Mutating an antibody Fv against a Mesorhizobium oxidoreductase

The surface covered by this antibody Fv consisted mainly of a helix rich in charged residues, a neighboring strand, and the loop joining them. The target was an NAD(P)/FAD-dependent oxidoreductase from an unclassified Mesorhizobium, possibly just one domain of it.

Target sequence: MVVIGAGTLGLCSALHLVEQGARVTVLEGQSIASGSSGRSVGVVGSQFTDPFEIMLRVHALRRFRQWESQGLGFNHIGYLRLARTQKQMELFAKSVEIQEEAGLRSRLYRANELTELVPHINPGGLEGGLFGPDNGFLDPHEMCTFLAHSVRTQGGEIR

Starting Fv: VH: EVQLQESGPGLAKPSQTLSLTCSVTGSSITSRYWNWIRKFPGNKLEYMGYIDYDGDTFYNPSLKSQISITRDTSKNHYYLQLNSVTTEDTATYYCARQPHPNVPFNVWGTGTTVTVSS VL: DIVLTQSPASLPVSLGQRATISCRASKSGSGGGKIYVHWYQQKPGQPPKPLIYLTSVLKSGVPARFSGSGSGTDFTLNIHPVEEEDAATYYCQHYEGNLWTFGGGTKLEIK

Here is the predicted structure of the unmutated complex.
């Protein structure tokens, strides 16, 4: 099989196919991660309010944890979203329920508890926040380099 | 699926120490919050205390120093000890799991009834 | 210390009618913080189960005939239409200072 592009999508597709036993050749006209994947900050988190988005991100986070154990650099500093309205707080509460059912950790903070996490925050005008301790950030260029190495070590080819 | 089950003596005498066990399956007690709640005759609920994922405890001040909550992580059990019980400690005792303090107790055991009488 | 007072203690309701259960907090949250309440249903021989949390958020799997509202110190659980299976005791709950406080309970009876 031939995959065109050595960006995040192309390398993820190639790695999946190689893991399924396919012979894969990745074609890239430039360097690995030379497209849009290499020019952005990759936020990896599950702190969303739409049930479909949360479940999609749950699967992604499990895959990133697997890759982290294989050497991918992933910064587990957590991800906090702030709520300014009671409706946002209610949406965060539904997100907590969905994430708990999916086995992810999440924590809901009331406004007067936010200084426990962010000592200098001014909680005025806030209702609370939603924190994902297992969330984090990665460098998309480093991710593409990791994925390219993984494709090659499993018998895939990148040209 | 997370499941909790209480076990205990059913009957105790005044001045004795009451000891209950919560057996947990489907989740490690080294994650989240693990609580004890009791329901008195007349249907009033009382929060008793917790042991958290790090083994730290909190006790309801109304129970003073009668209460102790401990755990055995190798068995995935946590325990309630209530010293110097009286007939007013007759209740149904529940263990319950909580993801964190700002959300409800989402999984409960079935409860175990303890009668304290002479 | 916040005390939660539920009313009424016993609530007889005909099938298909509206049941309204009140939960009143004795004071506002510390530091000017909002009070949020959770609601639980307990049927005979069963443990309590959560219905509504953070005052108005319906728990997954709970029928839409249940709703919660309120602000400040006054909170309400509504059931409409009441069905036979709703016969139970209902509790409100609040968290502050590592302590969970329960209301005294409201027994809903089908007449």
């Amino acid at each position: 099989m031939v995959v065109i592009g050595a960006g995040t999508l192309g390398l993820c597709s190639a790695l999946h196919l190689v893991e399924q036993g396919a012979r894969v050749t990745v074609l890239e006209g430039q360097s690995i991660a030379s497209g849009s994947s290499g020019r952005s900050v990759g936020v990896v988190g599950s702190q969303f309010t739409d049930p479909f988005e949360i479940m999609l991100r749950v699967h992604a986070l499990r895959r990133f944890r697997q890759w982290e154990s294989q050497g991918l650099g992933f910064n587990h500093i957590g991800y906090l979203r702030l709520a300014r309205t009671q409706k946002q707080m209610e949406l965060f509460a539904k997100s907590v329920e969905i994430q708990e059912e999916a086995g992810l950790r999440s924590r809901l903070y009331r406004a007067n508890e936010l200084t426990e996490l962010v000592p200098h925050i001014n909680p005025g005008g806030l209702e609370g926040g939603l924190f994902g301790p297992d969330n984090g950030f990665l460098d998309p260029h480093e991710m593409c380099t990791f994925l390219a190495h993984s494709v090659r070590t499993q018998g895939g080819e990148i040209r | 699926e997370v499941q909790l089950q209480e076990s205990g003596p059913g009957l105790a005498k005044p001045s004795q120490t009451l000891s209950l066990t919560c057996s947990v399956t489907g989740s490690s007690i080294t994650s989240r919050y693990w609580n004890w709640i009791r329901k008195f005759p007349g249907n009033k609920l009382e929060y008793m205390g917790y042991i958290d994922y790090d083994g730290d405890t909190f006790y309801n001040p109304s129970l003073k120093s009668q209460i102790s909550i401990t755990r055995d992580t190798s068995k995935n059990h946590y325990y309630l000890q209530l010293n110097s019980v009286t007939t007013e400690d007759t209740a149904t005792y529940y263990c319950a799991r909580q993801p964190h303090p700002n959300v409800p107790f989402n999984v409960w055991g079935t409860g175990t009834t303890v009668t304290v009488s002479s | 210390d916040i005390v939660l007072t539920q009313s009424p203690a016993s609530l007889p309701v005909s099938l298909g009618q509206r049941a309204t259960i009140s939960c009143r907090a004795s004071k506002s949250g510390s530091g000017g913080g909002k009070i949020y309440v959770h609601w639980y249903q307990q049927k005979p021989g069963q443990p309590p189960k959560p219905l509504i949390y953070l005052t108005s958020v319906l728990k997954s799997g709970v029928p839409a005939r249940f709703s919660g509202s309120g602000s400040g110190t006054d909170f309400t659980l509504n059931i409409h239409p009441v069905e036979e299976e709703d016969a139970a005791t209902y509790y409100c709950q609040h968290y502050e200072g590592n302590l969970w406080t329960f209301g005294g309970g409201t027994k809903l009876e089908i007449k």

Numbering is sequential along each chain, with no antibody scheme applied. Residues labeled heavy or light belong to the Fv. All structures were computed rather than measured, and each change in binding reflects how a predictive model rated that variant's interface. A script chose the mutations, and each variant was compared with its parent, the best design up to that point.

1. Serine in place of heavy Asn102, in CDR-H3, scored below the parent. The asparagine had hydrogen bonded to the backbone of target Leu108 and to target Arg110 and Glu113, while also resting against Arg110. The variant could not be placed with confidence, so its contacts were unknown. A short hydroxyl side chain probably could not serve all the partners of an amide. The starting design remained the parent.

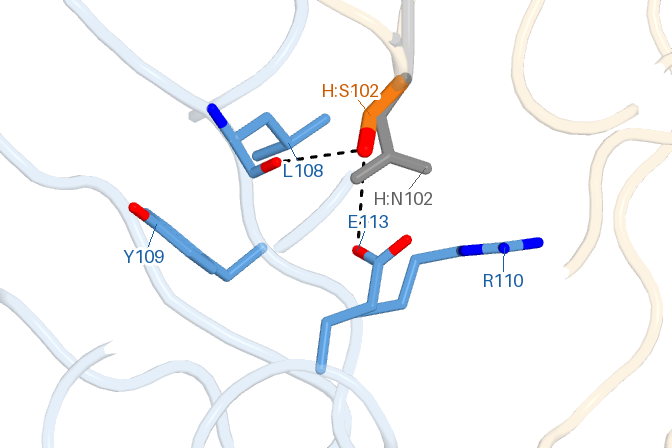
Serine in place of heavy Asn102 near target Leu108, Tyr109, Arg110 and Glu113, with the old side chain gray, the new one orange and the target blue. Only one of the repeated predictions is pictured each time, with dashes for its possible hydrogen bonds; a bond that most other predictions lack is treated as absent in the text.

2. Predicted affinity increased with glutamine in place of heavy His100, also in CDR-H3. Like the histidine, it lay against target Arg107 and Leu108 and hydrogen bonded to the Leu108 backbone, but it added a bond to the backbone of target Ser106. A flexible amide, able to both donate and accept, seemed well suited to this exposed main chain. Although heavy Arg32 lost its packing against target Glu100, the variant became the parent.

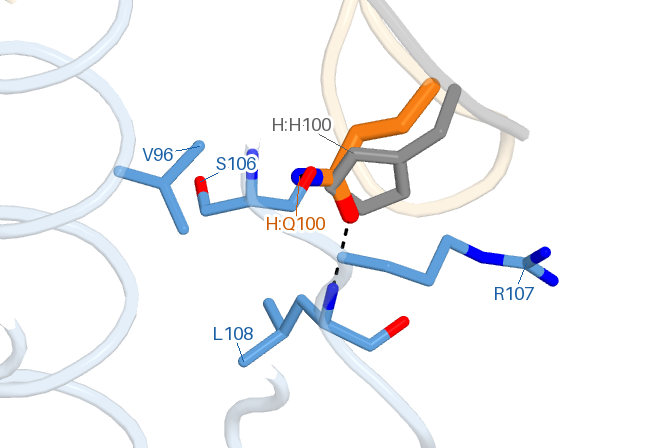
Glutamine in place of heavy His100, with target Val96, Ser106, Arg107 and Leu108.

3. Arginine in place of light Tyr95, in CDR-L3, was predicted to stabilize the complex. The position still bonded to target Arg110 through its own backbone, but traded the tyrosine's packing on that residue for a salt bridge with target Glu113. The new pairing apparently outweighed the cost of bringing two arginines close together, and the mutation was kept.

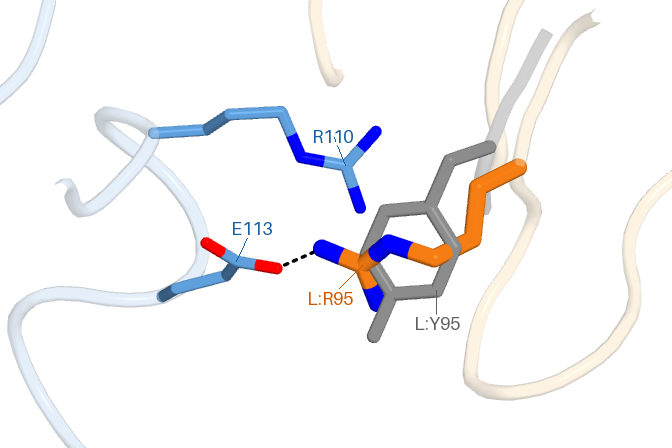
Arginine in place of light Tyr95, beside target Arg110 and Glu113.

4. With asparagine in place of light Lys59, in CDR-L2, predicted affinity decreased. The lysine had formed a salt bridge with Glu97 on the target helix, whereas the shorter, neutral asparagine only grazed Glu97 and Lys94. The backbone of light Ser60 also let go of Glu97, and heavy Gln100 stopped packing on target Leu108. New hydrogen bonds from light Tyr36 and Leu54 evidently did not compensate, so the lysine stayed.

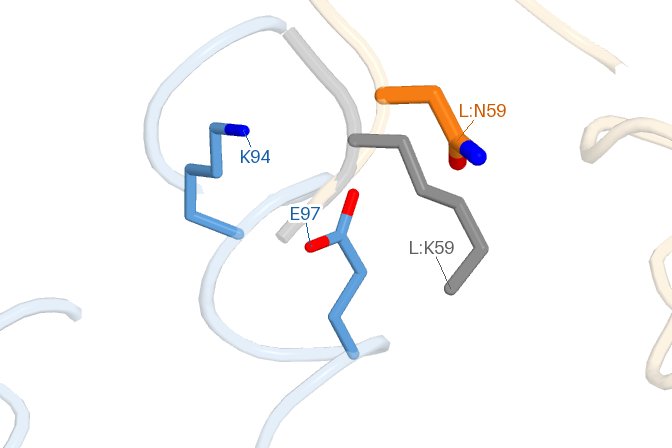
Asparagine in place of light Lys59, with target Lys94 and Glu97.

5. Glycine in place of heavy Pro99, in CDR-H3, scored about level with the parent. The proline ring had leaned on target Glu100, which the glycine hardly reached, and the backbone of light Leu54 gained a bond to target Gln86. Either the ring's contact mattered little or the two changes offset each other. The proline was retained.

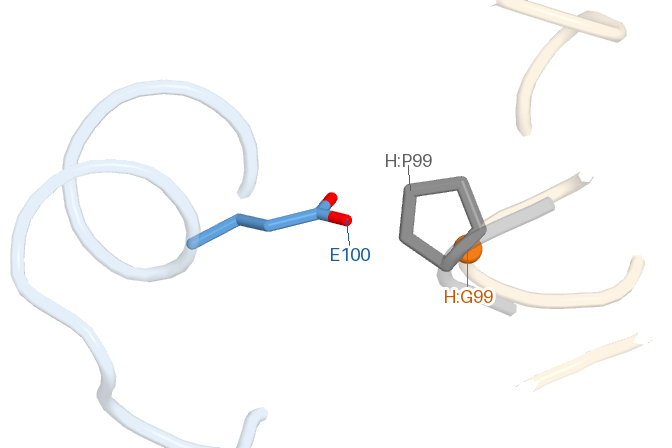
Glycine in place of heavy Pro99, next to target Glu100.

6. Threonine in place of light Lys59 was predicted to destabilize the complex and was discarded. The salt bridge to target Glu97 disappeared, the threonine made no lasting contact, and light Lys34 lost its hydrogen bond to target Gln86. Light Tyr36 and Leu54 gained the same bonds as in variant 4. Taken together, the two neutral replacements suggested that this position needed lysine's reach, its charge, or both.

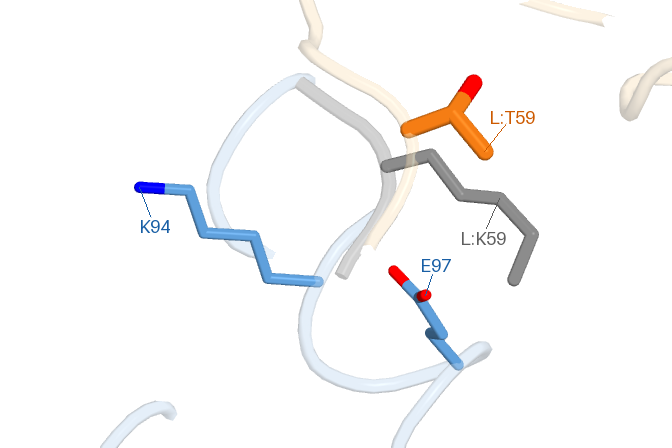
Threonine in place of light Lys59, with target Lys94 and Glu97.

7. The variant with arginine in place of light Trp100, in CDR-L3, scored above the parent and replaced it. Neither side chain made a persistent contact with the target, so the contacts did not explain the gain. An effect on loop shape or overall charge was possible, but only a guess.

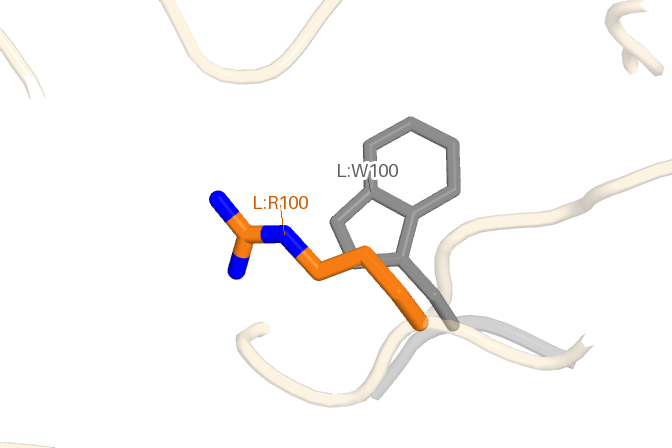
Arginine in place of light Trp100, with no target residue close enough to be drawn.

8. Aspartate in place of heavy Gln100, together with asparagine in place of light Gly32, decreased predicted affinity. The aspartate formed a salt bridge with target Arg107 and still held Leu108, but lost the Ser106 backbone bond and the packing on Arg107. In CDR-L1, the asparagine touched target Pro123, where the glycine had made no regular contact. Light Ser60 also lost a bond to target Glu97. This variant alone could not separate the two mutations, and neither was kept.

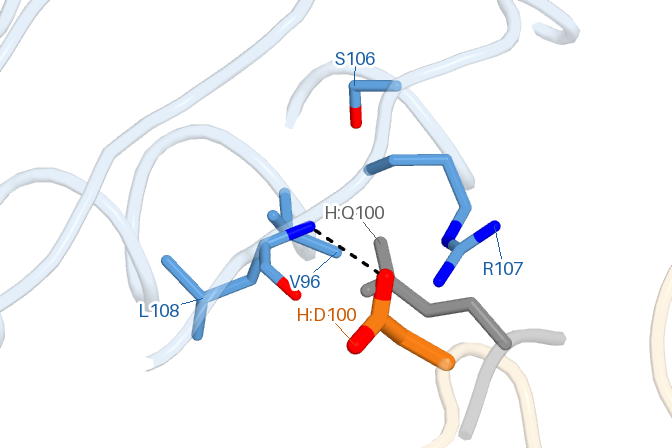
Aspartate in place of heavy Gln100, with target Val96, Ser106, Arg107 and Leu108.

9. Combining glutamate in place of heavy Gln100 with serine in place of heavy Asn102 gave a variant that scored below the parent. Both residues still bonded to the backbone of target Leu108. However, the glutamate lost the bond to target Ser106 and the packing on Leu108, while the serine reached neither target Arg110 nor Glu113. Light Leu54 and Leu58 added contacts with the target helix. Since the serine had already been unfavorable alone, the glutamate's share was uncertain. Both were dropped.

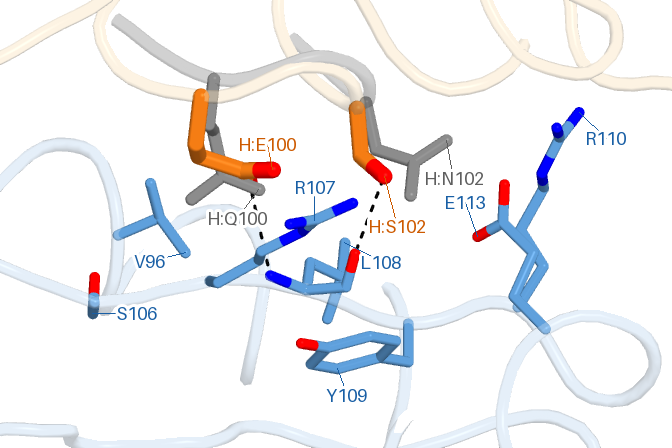
Glutamate in place of heavy Gln100 and serine in place of heavy Asn102, with target Val96, Ser106 through Arg110, and Glu113.

10. Predicted affinity was essentially unchanged by lysine in place of heavy Arg32, in CDR-H1. The lysine preserved the salt bridge to target Glu100 without the arginine's packing against it. Elsewhere, light Leu54 gained a backbone bond to target Gln86, and heavy Gln100 lost its packing on target Leu108. Either positive side chain appeared adequate, and the parent kept its arginine.

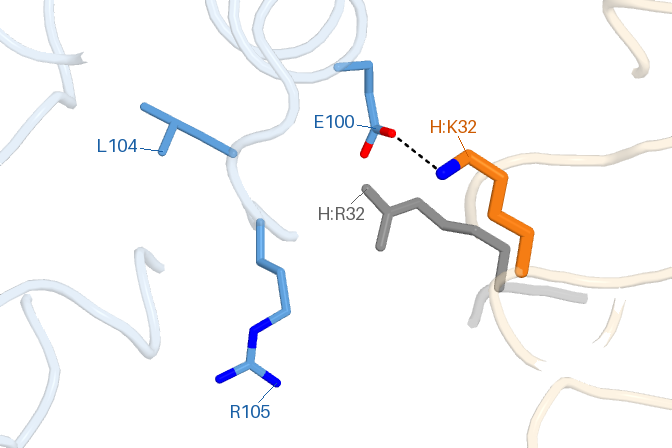
Lysine in place of heavy Arg32, with target Glu100, Leu104 and Arg105.

11. Isoleucine in place of heavy Gln100 scored far below the parent and was rejected. No reliable binding arrangement emerged. The glutamine had bonded to the backbone of target Ser106 and Leu108, and a branched hydrocarbon side chain cannot hydrogen bond at all. It may also have fitted poorly against the strand.

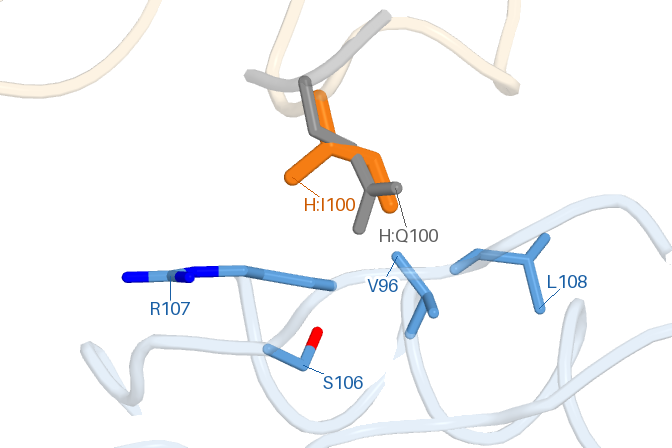
Isoleucine in place of heavy Gln100, with target Val96, Ser106, Arg107 and Leu108.

12. On its own, aspartate in place of heavy Gln100 was predicted to destabilize the complex, so the glutamine stayed. The aspartate packed on target Arg107 and Leu108, kept the Leu108 backbone bond and added a salt bridge to Arg107, but again missed Ser106. Light Val57 and Ser60 each lost a contact with the target helix. The aspartate was thus enough to account for a decline like that in variant 8, and an exposed salt bridge seemed a poor trade for the backbone bond.

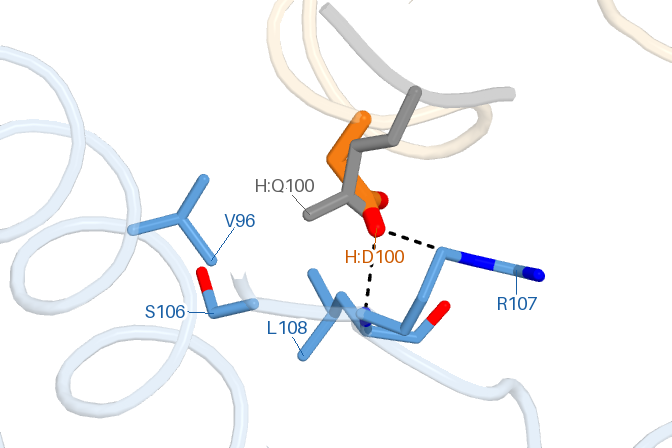
Aspartate in place of heavy Gln100, shown with target Val96, Ser106, Arg107 and Leu108.

13. Predicted affinity decreased sharply with lysine in place of light Leu54, in CDR-L2. The leucine had made a nonpolar contact with target Leu108, and the variant yielded no trustworthy model of the complex. Putting a charge into that greasy patch, near the positive target Arg110, was a plausible cause. The leucine was retained.

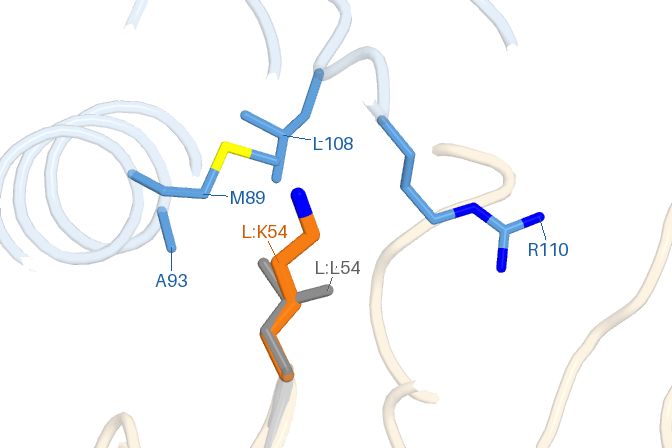
Lysine in place of light Leu54, overlaid on the parent's pose, with target Met89, Ala93, Leu108 and Arg110.

14. Histidine in place of heavy Asn102, paired with threonine in place of light Ser56, was predicted to destabilize the complex severely. The asparagine had linked target Leu108, Arg110 and Glu113, and the serine had hydrogen bonded to target Glu90. The variant's position on the target was too uncertain to read new contacts. Either the ring or the extra methyl could have crowded its site, but neither was tested alone, and neither was carried forward.

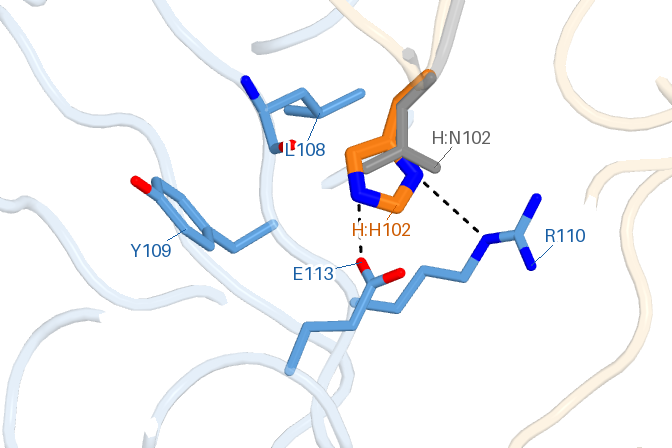
Histidine in place of heavy Asn102, with target Leu108, Tyr109, Arg110 and Glu113.

15. Serine in place of light Gly33, along with phenylalanine in place of light Tyr53, increased predicted affinity, and both were kept. In CDR-L1, the serine settled against target Asn112, which the glycine had only brushed. The phenylalanine, a framework residue, still packed on target Ala93 but gave up the tyrosine's hydrogen bonds to the Ala93 backbone and Glu97. Light Lys59 gained packing on Glu97, while light Ser60 lost a bond to it. The hydroxyl appeared dispensable in this combination, though neither mutation could be credited individually.

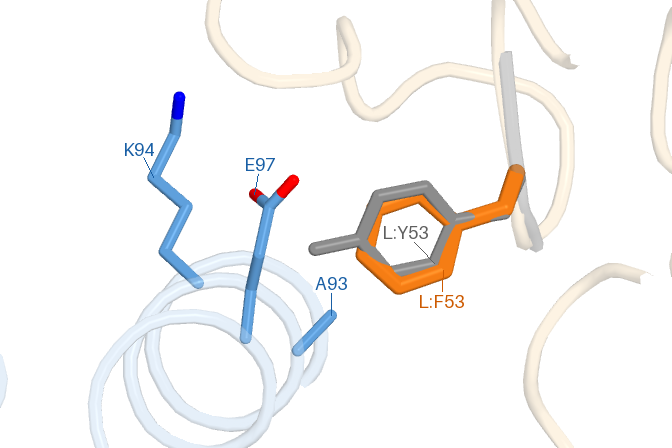
Phenylalanine in place of light Tyr53, with target Ala93, Lys94 and Glu97.

Variant 15 was the best design overall, carrying heavy Gln100 and light Ser33, Phe53, Arg95 and Arg100. It scored far above the starting Fv, although its predicted interface was only moderately confident.

Final Fv: VH: EVQLQESGPGLAKPSQTLSLTCSVTGSSITSRYWNWIRKFPGNKLEYMGYIDYDGDTFYNPSLKSQISITRDTSKNHYYLQLNSVTTEDTATYYCARQPQPNVPFNVWGTGTTVTVSS VL: DIVLTQSPASLPVSLGQRATISCRASKSGSGGSKIYVHWYQQKPGQPPKPLIFLTSVLKSGVPARFSGSGSGTDFTLNIHPVEEEDAATYYCQHREGNLRTFGGGTKLEIK

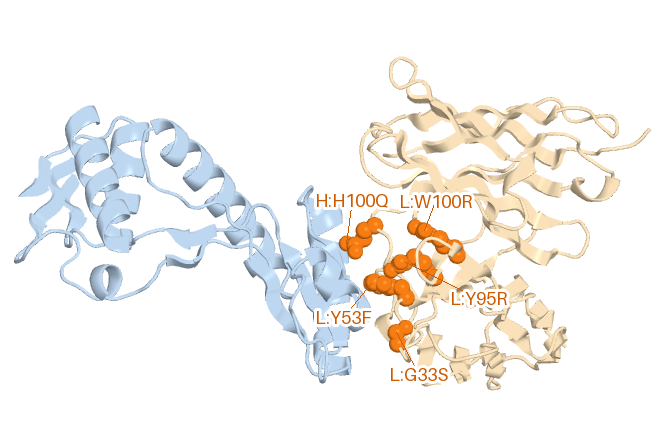
The final complex, with the target pale blue, the Fv pale orange and the side chains that differ from the start as orange spheres.

Along the target's loop and strand, the predictions favored neutral amides: heavy Gln100 for the Ser106 and Leu108 backbone, and heavy Asn102 for Leu108, Arg110 and Glu113. They also favored nonpolar cover for target Leu108 from light Leu54, and retained an aromatic ring at light 53 against target Ala93.

The target's glutamates were best met by long, positive side chains, with light Lys59 on Glu97, light Arg95 on Glu113, and arginine or lysine at heavy 32 on Glu100. Heavy Arg97 and light Lys34 likewise paired with target Glu100 and Glu127, but were never varied. Light Arg100 was favored without any lasting contact.

The predictions argued against aspartate or isoleucine at heavy 100, serine at heavy 102, short neutral residues at light 59, and lysine at light 54. A new salt bridge was favored where the existing backbone bond survived, and disfavored where one was lost.